Researcher: The surface this nanobody covers combines an exposed strand with neighbouring helices and loops. It belongs to a cobalamin B12-binding domain-containing protein from Desulfobacula sp.

The target sequence is: MSKESLIKQARQAVIDGDEEAAEAVAKMVIAEGINPVEIINEALTPAMTEVGDGFANEEISLPGVLIAADAMTKAIEILEPHISADEVPENMGTVVIGTIEGDIHDIGKRIVATMLRVYGFEVHDLGRDVPIDVFVEKVKELKPDIVGTSS

The starting nanobody is: EVQLVESGGGVVQPGRSLRLSCAASGFAIRLSAMHWVRQAPGKGLEWIGNIARSGTKNYNPSLKSLVTISRDDSTNTLYLQMNSLRAEDTAIYYCAREPGNIVTVGDPDELDYWGKGTLVTVSS

Modelled complex:
């Protein structure tokens, strides 16, 4: 199985949100001795970017984003143990996210958190209905690159 | 199959220290957020803290000065160091994995795999 064929299959599995296909292609990448970092960079990340663009253009639904992210997560879970320690993908930064006290609607927060994680951020989720002083204390403690709240 | 096995519990005197281990198999712990949780006799679950993929740690504020979470990626093992143990630290201690790639700070609702626990008894 060629690397180009596996890239195409991996990309399509993420776009379709097909966890089984994502698992299968990730296992084949490992079996063929292909560098997992190349598949992440050339297939998975571009596929998820396309999904994100489709969401922004109202071509892909919210559930469509979430199932795509699940498929990407499945593939990465299989690929990442086979990445050498000196090739581990760089963390894009740290995010603290939560909804402010009095706001019980956290669906939008979960989508934003999912997309930030897909783009390589480490997301620390404080949950919903977070007291302002707790939020501020956590931000001081973690010194994140990004702070996200919903209103 | 994902498995988590805690060890290192036992009877310990007040004021002493104890290190608990959680051996993971079926996944690489460096790739997940890992949590420690405890349950004292007759009480609910109390979140102790977690360690993110980056090694960044979050602790229950009431326990922060008494505990340290670490992991050894080469042995796939999570650790909980507890210092200055008190009678109220008597509990079953669990390690658990958070599914997905978000690090929940505080009482997580969705830990997918749990160990069976290791009992720590702090007694004279």
């Amino acid at each position: 199985m060629s690397k180009e064929s596996l890239i195409k299959q991996a990309r399509q599995a993420v776009i379709d949100g097909d966890e089984e296909a994502a698992e299968a292609v990730a296992k084949m990448v490992i079996a063929e001795g292909i560098n997992p970092v190349e598949i992440i960079n050339e297939a998975l990340t571009p596929a998820m970017t396309e999904v994100g663009d489709g969401f922004a253009n109202e071509e892909i639904s919210l559930p469509g984003v979430l199932i795509a992210a699940d498929a990407m997560t499945k593939a990465i879970e299989i690929l990442e143990p086979h990445i050498s320690a000196d090739e581990v993908p760089e963390n894009m930064g740290t995010v603290v996210i939560g909804t402010i006290e009095g706001d019980i609607h956290d669906i939008g927060k979960r989508i934003v958190a999912t997309m930030l994680r897909v783009y390589g951020f480490e997301v620390h989720d404080l949950g919903r209905d977070v007291p302002i002083d707790v939020f501020v204390e956590k931000v001081k403690e973690l010194k994140p690159d990004i702070v996200g709240t919903s209103s | 199959e994902v498995q988590l096995v805690e060890s290192g519990g036992g009877v310990v005197q007040p004021g002493r220290s104890l290190r608990l281990s959680c051996a993971a198999s079926g996944f690489a712990i460096r790739l997940s957020a890992m949590h420690w949780v405890r349950q004292a006799p007759g009480k609910g679950l109390e979140w102790i803290g977690n360690i993110a993929r980056s090694g960044t740690k979050n602790y229950n504020p009431s326990l922060k000065s008494l505990v340290t979470i670490s992991r050894d990626d080469s042995t796939n093992t999570l650790y909980l160091q507890m210092n200055s143990l008190r009678a109220e630290d008597t509990a079953i201690y669990y390690c658990a994995r958070e599914p997905g790639n978000i690090v929940t700070v505080g009482d997580p609702d969705e830990l997918d795999y749990w160990g069976k626990g290791t009992l720590v008894t702090v007694s004279s």

Modeller: Every structure and outcome here is computed, with no laboratory measurement behind it. Numbering is sequential along each chain, not by an antibody scheme. At the start, the binder's CDR3 loop pairs with the target strand at V123 and D125, CDR2 meets target E80, E122 and H124, and CDR1 rests on target E80 and P81. Each mutant is built from and compared with the reference, the best design so far.

Researcher: Is A28W+A52Y affinity-enhancing, affinity-reducing or neutral?

Modeller: Affinity-reducing, by prediction. Binder A28 in CDR1 has no steady contact, while A52 in CDR2 lies against target E122. Tyrosine may be too bulky there, but the mutant cannot be placed reliably, so neither mutation takes the blame alone.

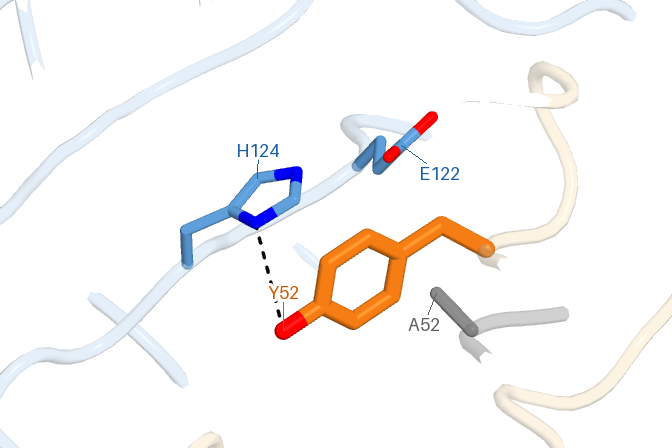
A52Y beside target E122 and H124, with the old side chain gray, the new one orange and target residues blue. Dashes in these pictures mark polar contacts in a single prediction; the description keeps to bonds found in a majority of the models.

Researcher: Hypothetically, would N101S+V103T make binding worse or better?

Modeller: Worse, as modelled. In CDR3, N101 touches target R117, and V103 pairs its backbone with target V123 and D125 while resting on H124. Threonine replaces a methyl with a hydroxyl, which may suit that packing less, though the mutant's arrangement is uncertain.

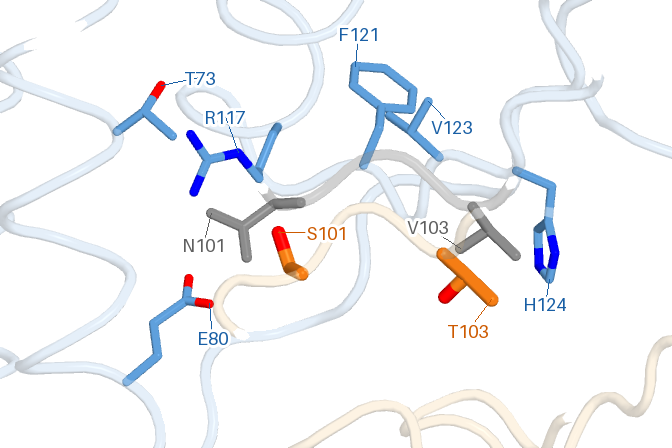
V103T and N101S near target R117, V123 and H124.

Researcher: True or false: I102E+V105H and the reference bind about equally.

Modeller: False; predicted binding is worse. Binder I102 sits against target A113, R117 and D125, while V105 bonds to the backbone of target D125 and touches L126. The new glutamate might be repelled by D125, but no dependable structure confirms it.

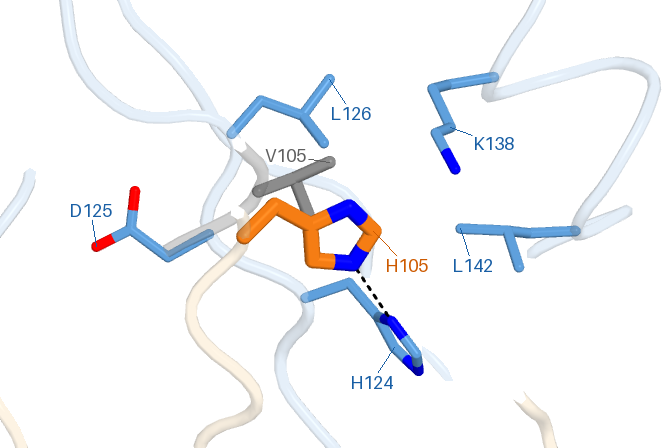
V105H near target H124, D125 and L126.

Researcher: Is A28T+S54Y likely to reinforce the interaction?

Modeller: Yes, it is predicted to, and this becomes the reference. Unlike alanine, binder T28 hydrogen-bonds to the target backbone at P81 and I83 and touches A85. Binder Y54 gives up serine's side-chain bond to target E122 but keeps the backbone one, lies against V88, N91 and E122, and bonds to the backbone of P89. Both mutations reach the same target loop, so either could contribute.

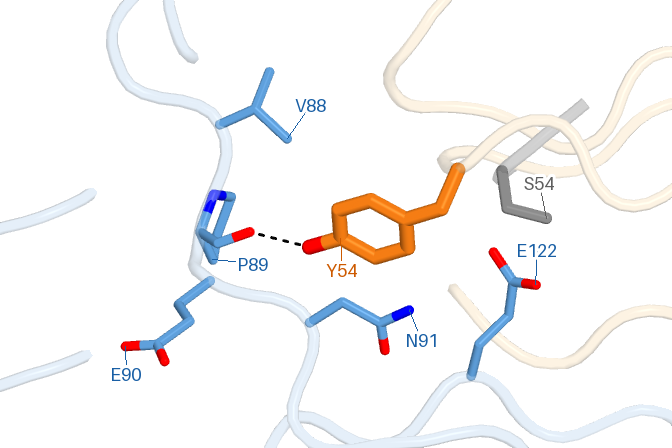
S54Y among target V88, P89, N91 and E122.

Researcher: True or false: T28M+I102K strengthens binding.

Modeller: False; computed binding is essentially unchanged, and the reference stays. Binder M28 loses threonine's hydrogen bonds and only grazes target P81. K102 keeps target R117 but loses isoleucine's contacts with A113 and V123. The contacts do not explain why these losses are tolerated.

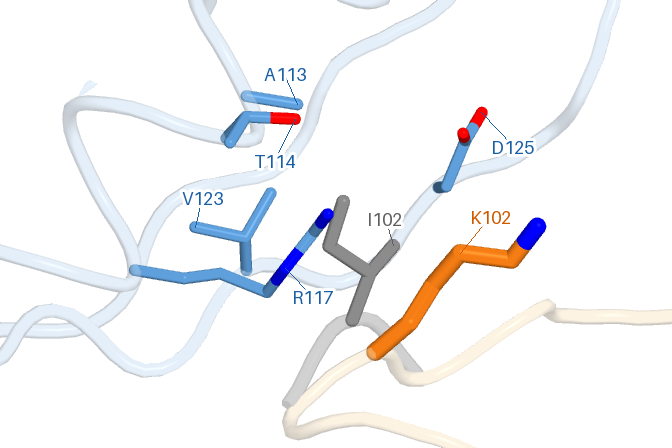
I102K beside target A113, R117 and V123.

Researcher: Would R53Q+V103T hurt the binder's grip?

Modeller: Yes, it is expected to weaken. R53 in CDR2 forms a salt bridge with target E80, whereas neutral glutamine merely brushes V88, P89 and E122. Binder T103 retains valine's strand pairing and contact with target H124, making the lost charge pair the likelier cause.

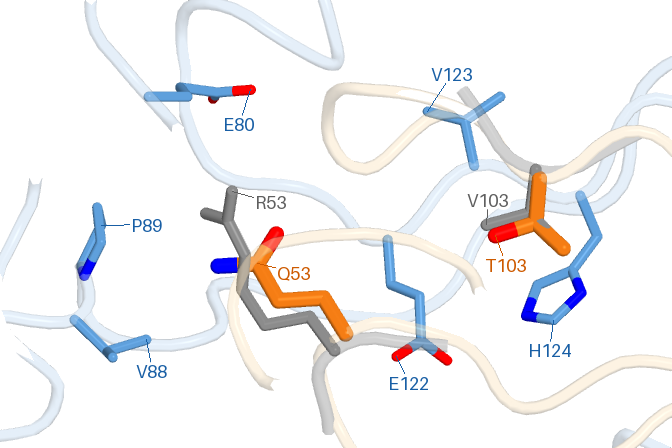
V103T and R53Q with target E80, E122, V123 and H124.

Researcher: How would you classify the effect of P99N+N101Y on affinity?

Modeller: Strongly reducing, in the prediction. Binder P99 rests on target E77, and N101 on target R117. Removing proline may loosen CDR3 just as it must accommodate a large ring, but with no trustworthy placement that remains an inference.

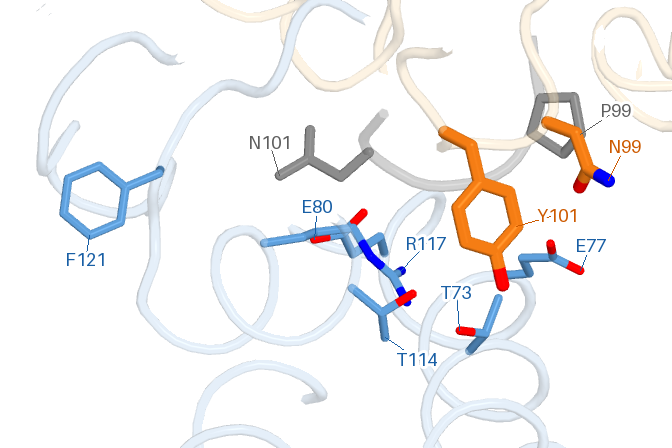
N101Y and P99N, laid onto the reference pose, near target E77, E80 and R117.

Researcher: Would R30M+N58K make binding worse or better?

Modeller: Far worse, as computed. R30 in CDR1 touches target V88, and N58 in CDR2 hydrogen-bonds to target H124 and K138. Lysine would bring positive charge near K138 and could forfeit those bonds, although the mutant's contacts are unresolved.

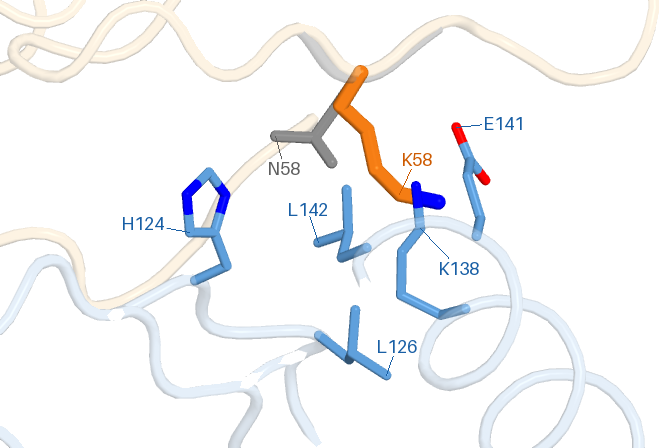
N58K, laid onto the reference pose, near target H124, K138 and E141.

Researcher: Suppose I claim that Y54S+N101Y binds about as well as the reference.

Modeller: The prediction says it binds worse. Binder Y101 spreads beyond target R117 to T73, I76, E77 and E80, with hydrogen bonds to the helix backbone. Meanwhile, serine at binder position 54 holds target E122 but abandons V88, P89 and N91. The new helix contacts apparently fail to compensate, and may carry a cost themselves.

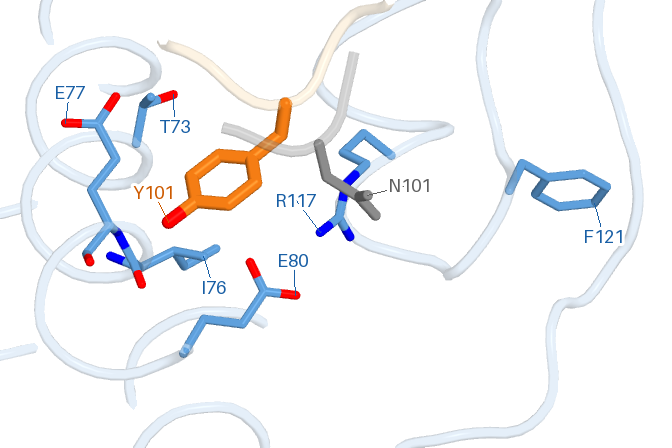
N101Y among target T73, I76, E77, E80 and R117.

Researcher: Is the interaction likely to be reinforced by R30F+V105Y?

Modeller: No, it is predicted to be undermined. Binder F30 touches target V88 as arginine does. Y105 reaches target H124 and K138 but loses valine's backbone bond to D125, and binder N58 loses its bond to H124. The large ring may disturb the fit along the strand.

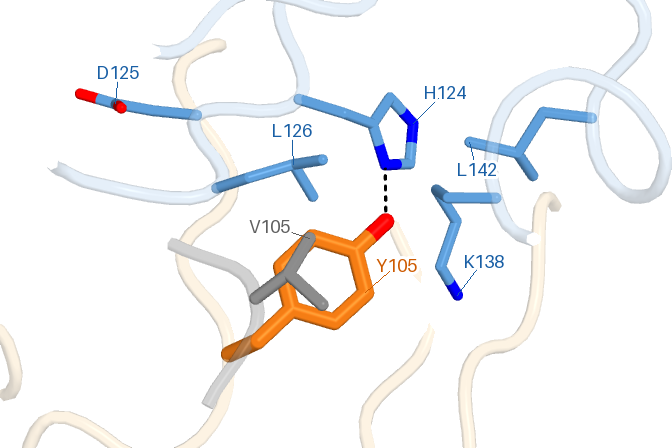
V105Y beside target H124, D125, L126 and K138.

Researcher: True or false: N101Y+T104Y strengthens binding.

Modeller: False; modelled binding gets weaker. Binder Y101 keeps target R117, adds a backbone bond to it and reaches I76. Y104 settles against target D125, which threonine hardly meets. These added contacts leave the decline unexplained.

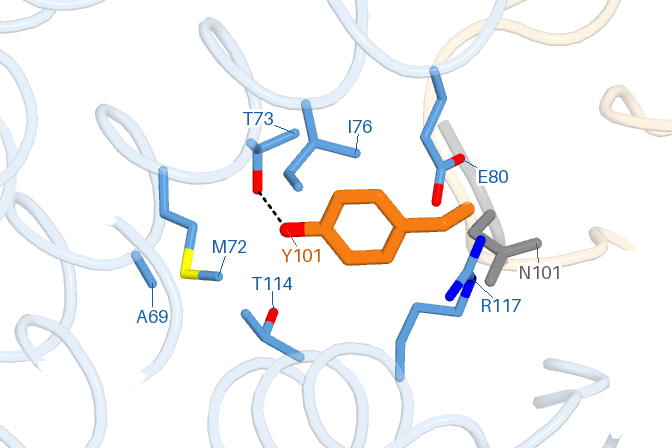
N101Y near target I76, E80 and R117.

Researcher: Would R53H+V103Y loosen the binder's hold?

Modeller: Yes, weaker binding is predicted. Binder H53 loses the salt bridge to target E80. Y103 leaves target V123, H124 and D125 for I40 and I76, and the binder shifts position. Tyrosine may not fit where valine pairs with the strand, though either loss could matter.

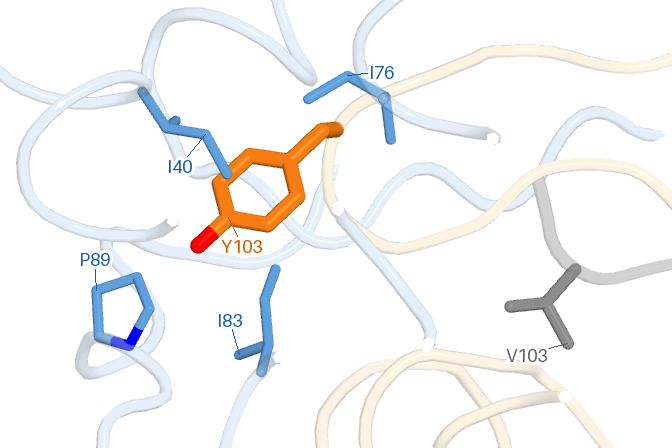
V103Y near target I40 and I76, with the old binder laid onto the new pose.

Researcher: Does L31I+T104S enhance affinity, reduce it or leave it alone?

Modeller: It enhances predicted affinity and becomes the reference. In CDR1, I31 keeps leucine's contacts with target I83 and V88 and adds E80 and P81. Binder S104, like threonine, only skims target D125. Isoleucine's branching may suit this junction of helix and loop, but its effect is not isolated.

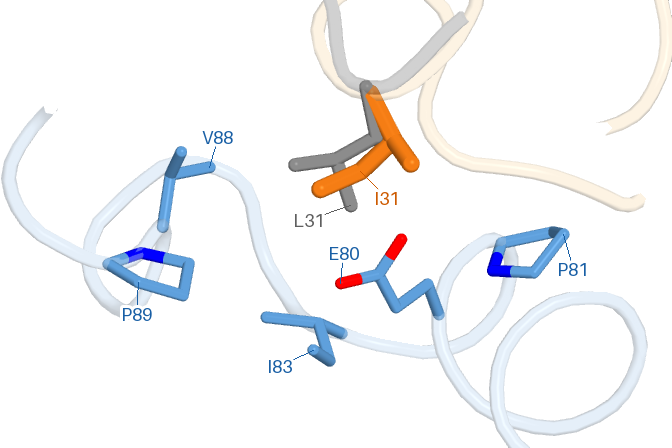
L31I among target E80, P81, I83 and V88.

Researcher: Hypothetically, is binding better or worse with R53T+V105I?

Modeller: Far worse, as modelled. Binder T53 loses arginine's salt bridge to target E80 and backbone bond to E122, while binder T28 loses its bond to target P81. I105 still pairs with target D125, trading H124 for K138. Losing the long, charged arginine seems the larger problem.

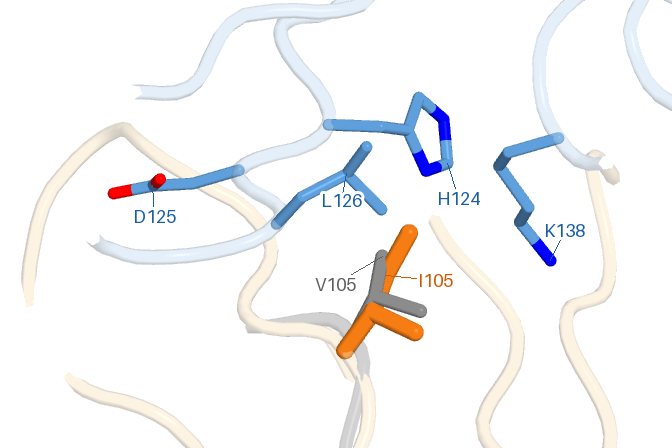
V105I beside target H124, D125, L126 and K138.

Researcher: R30M+A52N binds about as well as the reference: true or false?

Modeller: False; it is expected to bind worse. Binder M30 touches target A85 instead of V88. N52 gains a hydrogen bond to target E122, but binder R53 and Y54 lose their backbone bonds to that glutamate. Alanine's small size may be what lets its neighbours approach.

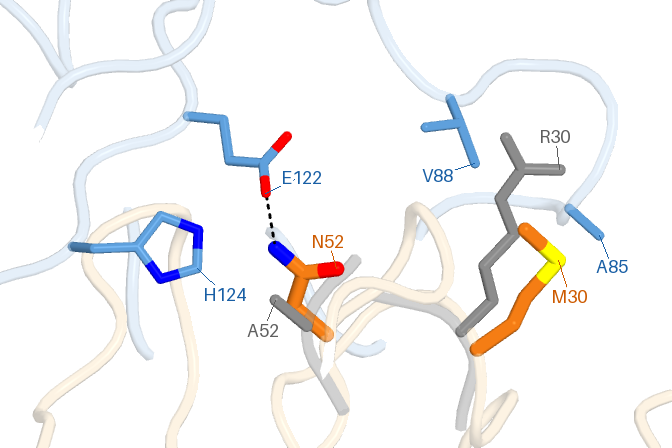
R30M and A52N with target A85, V88 and E122.

Researcher: Should T56I+R97W reinforce the interaction?

Modeller: Yes, by prediction, and it becomes the reference. In CDR2, threonine touches only target H124, whereas I56 also reaches T94 and L142. In CDR3, W97 lies against target P81, which arginine scarcely reaches. Both plausibly add nonpolar packing. Binder G100 also gains a backbone bond to target E80, although binder T28 and I31 lose contacts with P81.

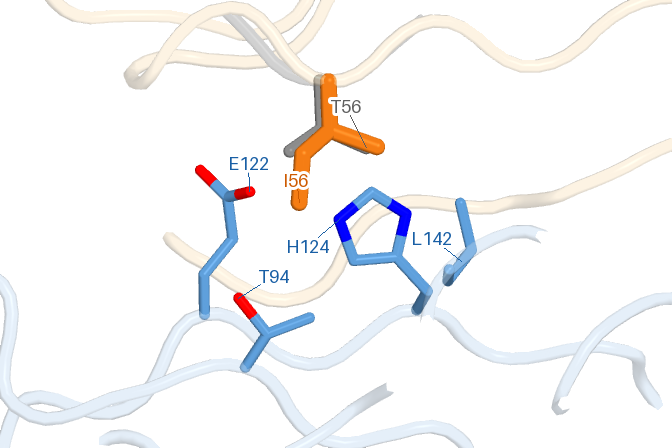
T56I among target T94, H124 and L142.

Researcher: Is it true that G100K+N101R strengthens binding?

Modeller: No; computed binding is much weaker. In the reference, binder G100 bonds to target E80, while N101 nestles against target R117 and E122 and bonds to the backbone of F121 and V123. Long, positive side chains might crowd this turn and repel R117, but no reliable complex emerges.

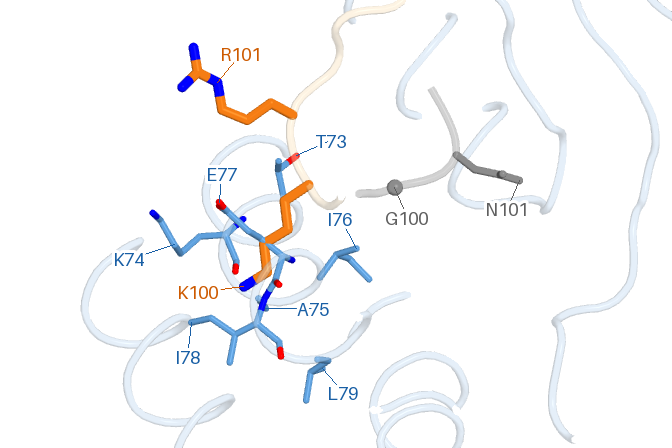
N101R and G100K, laid onto the reference pose, near target T73, I76 and E77.

Researcher: Would N58Y+N101Q hurt the grip?

Modeller: Yes, the predicted loss is large. Binder N58 links target H124 and K138, and N101 bonds to target F121 and V123. Asparagine's short reach may suit both sites, though the mutant's position is too uncertain to tell. The reference stands.

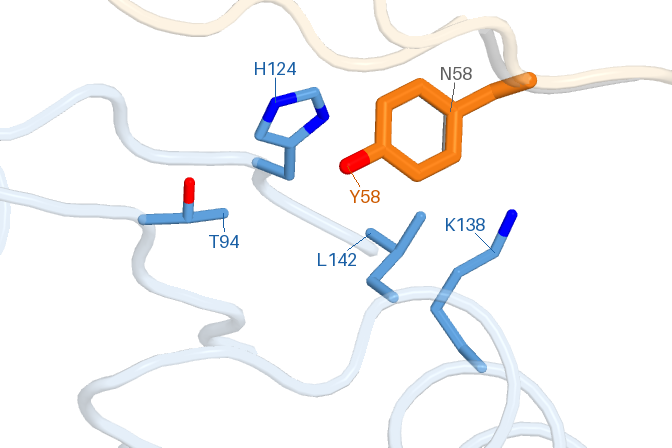
N58Y, laid onto the reference pose, near target H124, K138 and L142.

Researcher: Which design ranks highest overall?

Modeller: The one carrying A28T+L31I+S54Y+T56I+R97W+T104S. It is predicted to bind far better than the start, with moderate confidence in its interface.

Its sequence is: EVQLVESGGGVVQPGRSLRLSCAASGFTIRISAMHWVRQAPGKGLEWIGNIARYGIKNYNPSLKSLVTISRDDSTNTLYLQMNSLRAEDTAIYYCAWEPGNIVSVGDPDELDYWGKGTLVTVSS

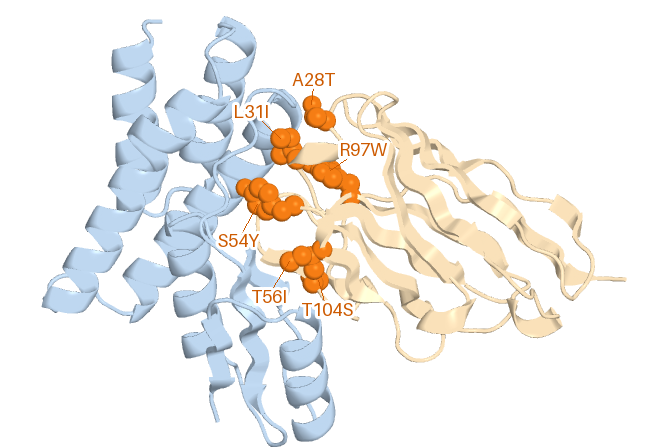
The final complex, with the target pale blue, the binder pale orange and side chains that differ from the start as orange spheres.

Researcher: What does this target want from a binder?

Modeller: The predictions favor a CDR3 that pairs backbone to backbone with target V123 and D125, using compact valines at binder positions 103 and 105. Around it they favor specific polar partners: binder R53 for target E80, N58 for target H124 and K138, and N101 for the target backbone at F121 and V123.

At the edges, they favor binder T28 and Y54, whose hydroxyls can reach the backbone of the target loop from I83 to N91. They also favor nonpolar packing from binder I31 on target I83 and V88, I56 on target T94 and L142, and W97 on target P81.

Because the mutations come in pairs, individual preferences are inferred. Still, the predictions argue against replacing binder R53, N58 or N101, enlarging A52, altering P99 or G100, or putting rings at 103 or 105. They favor added contact that leaves the strand pairing and the salt bridge to target E80 intact.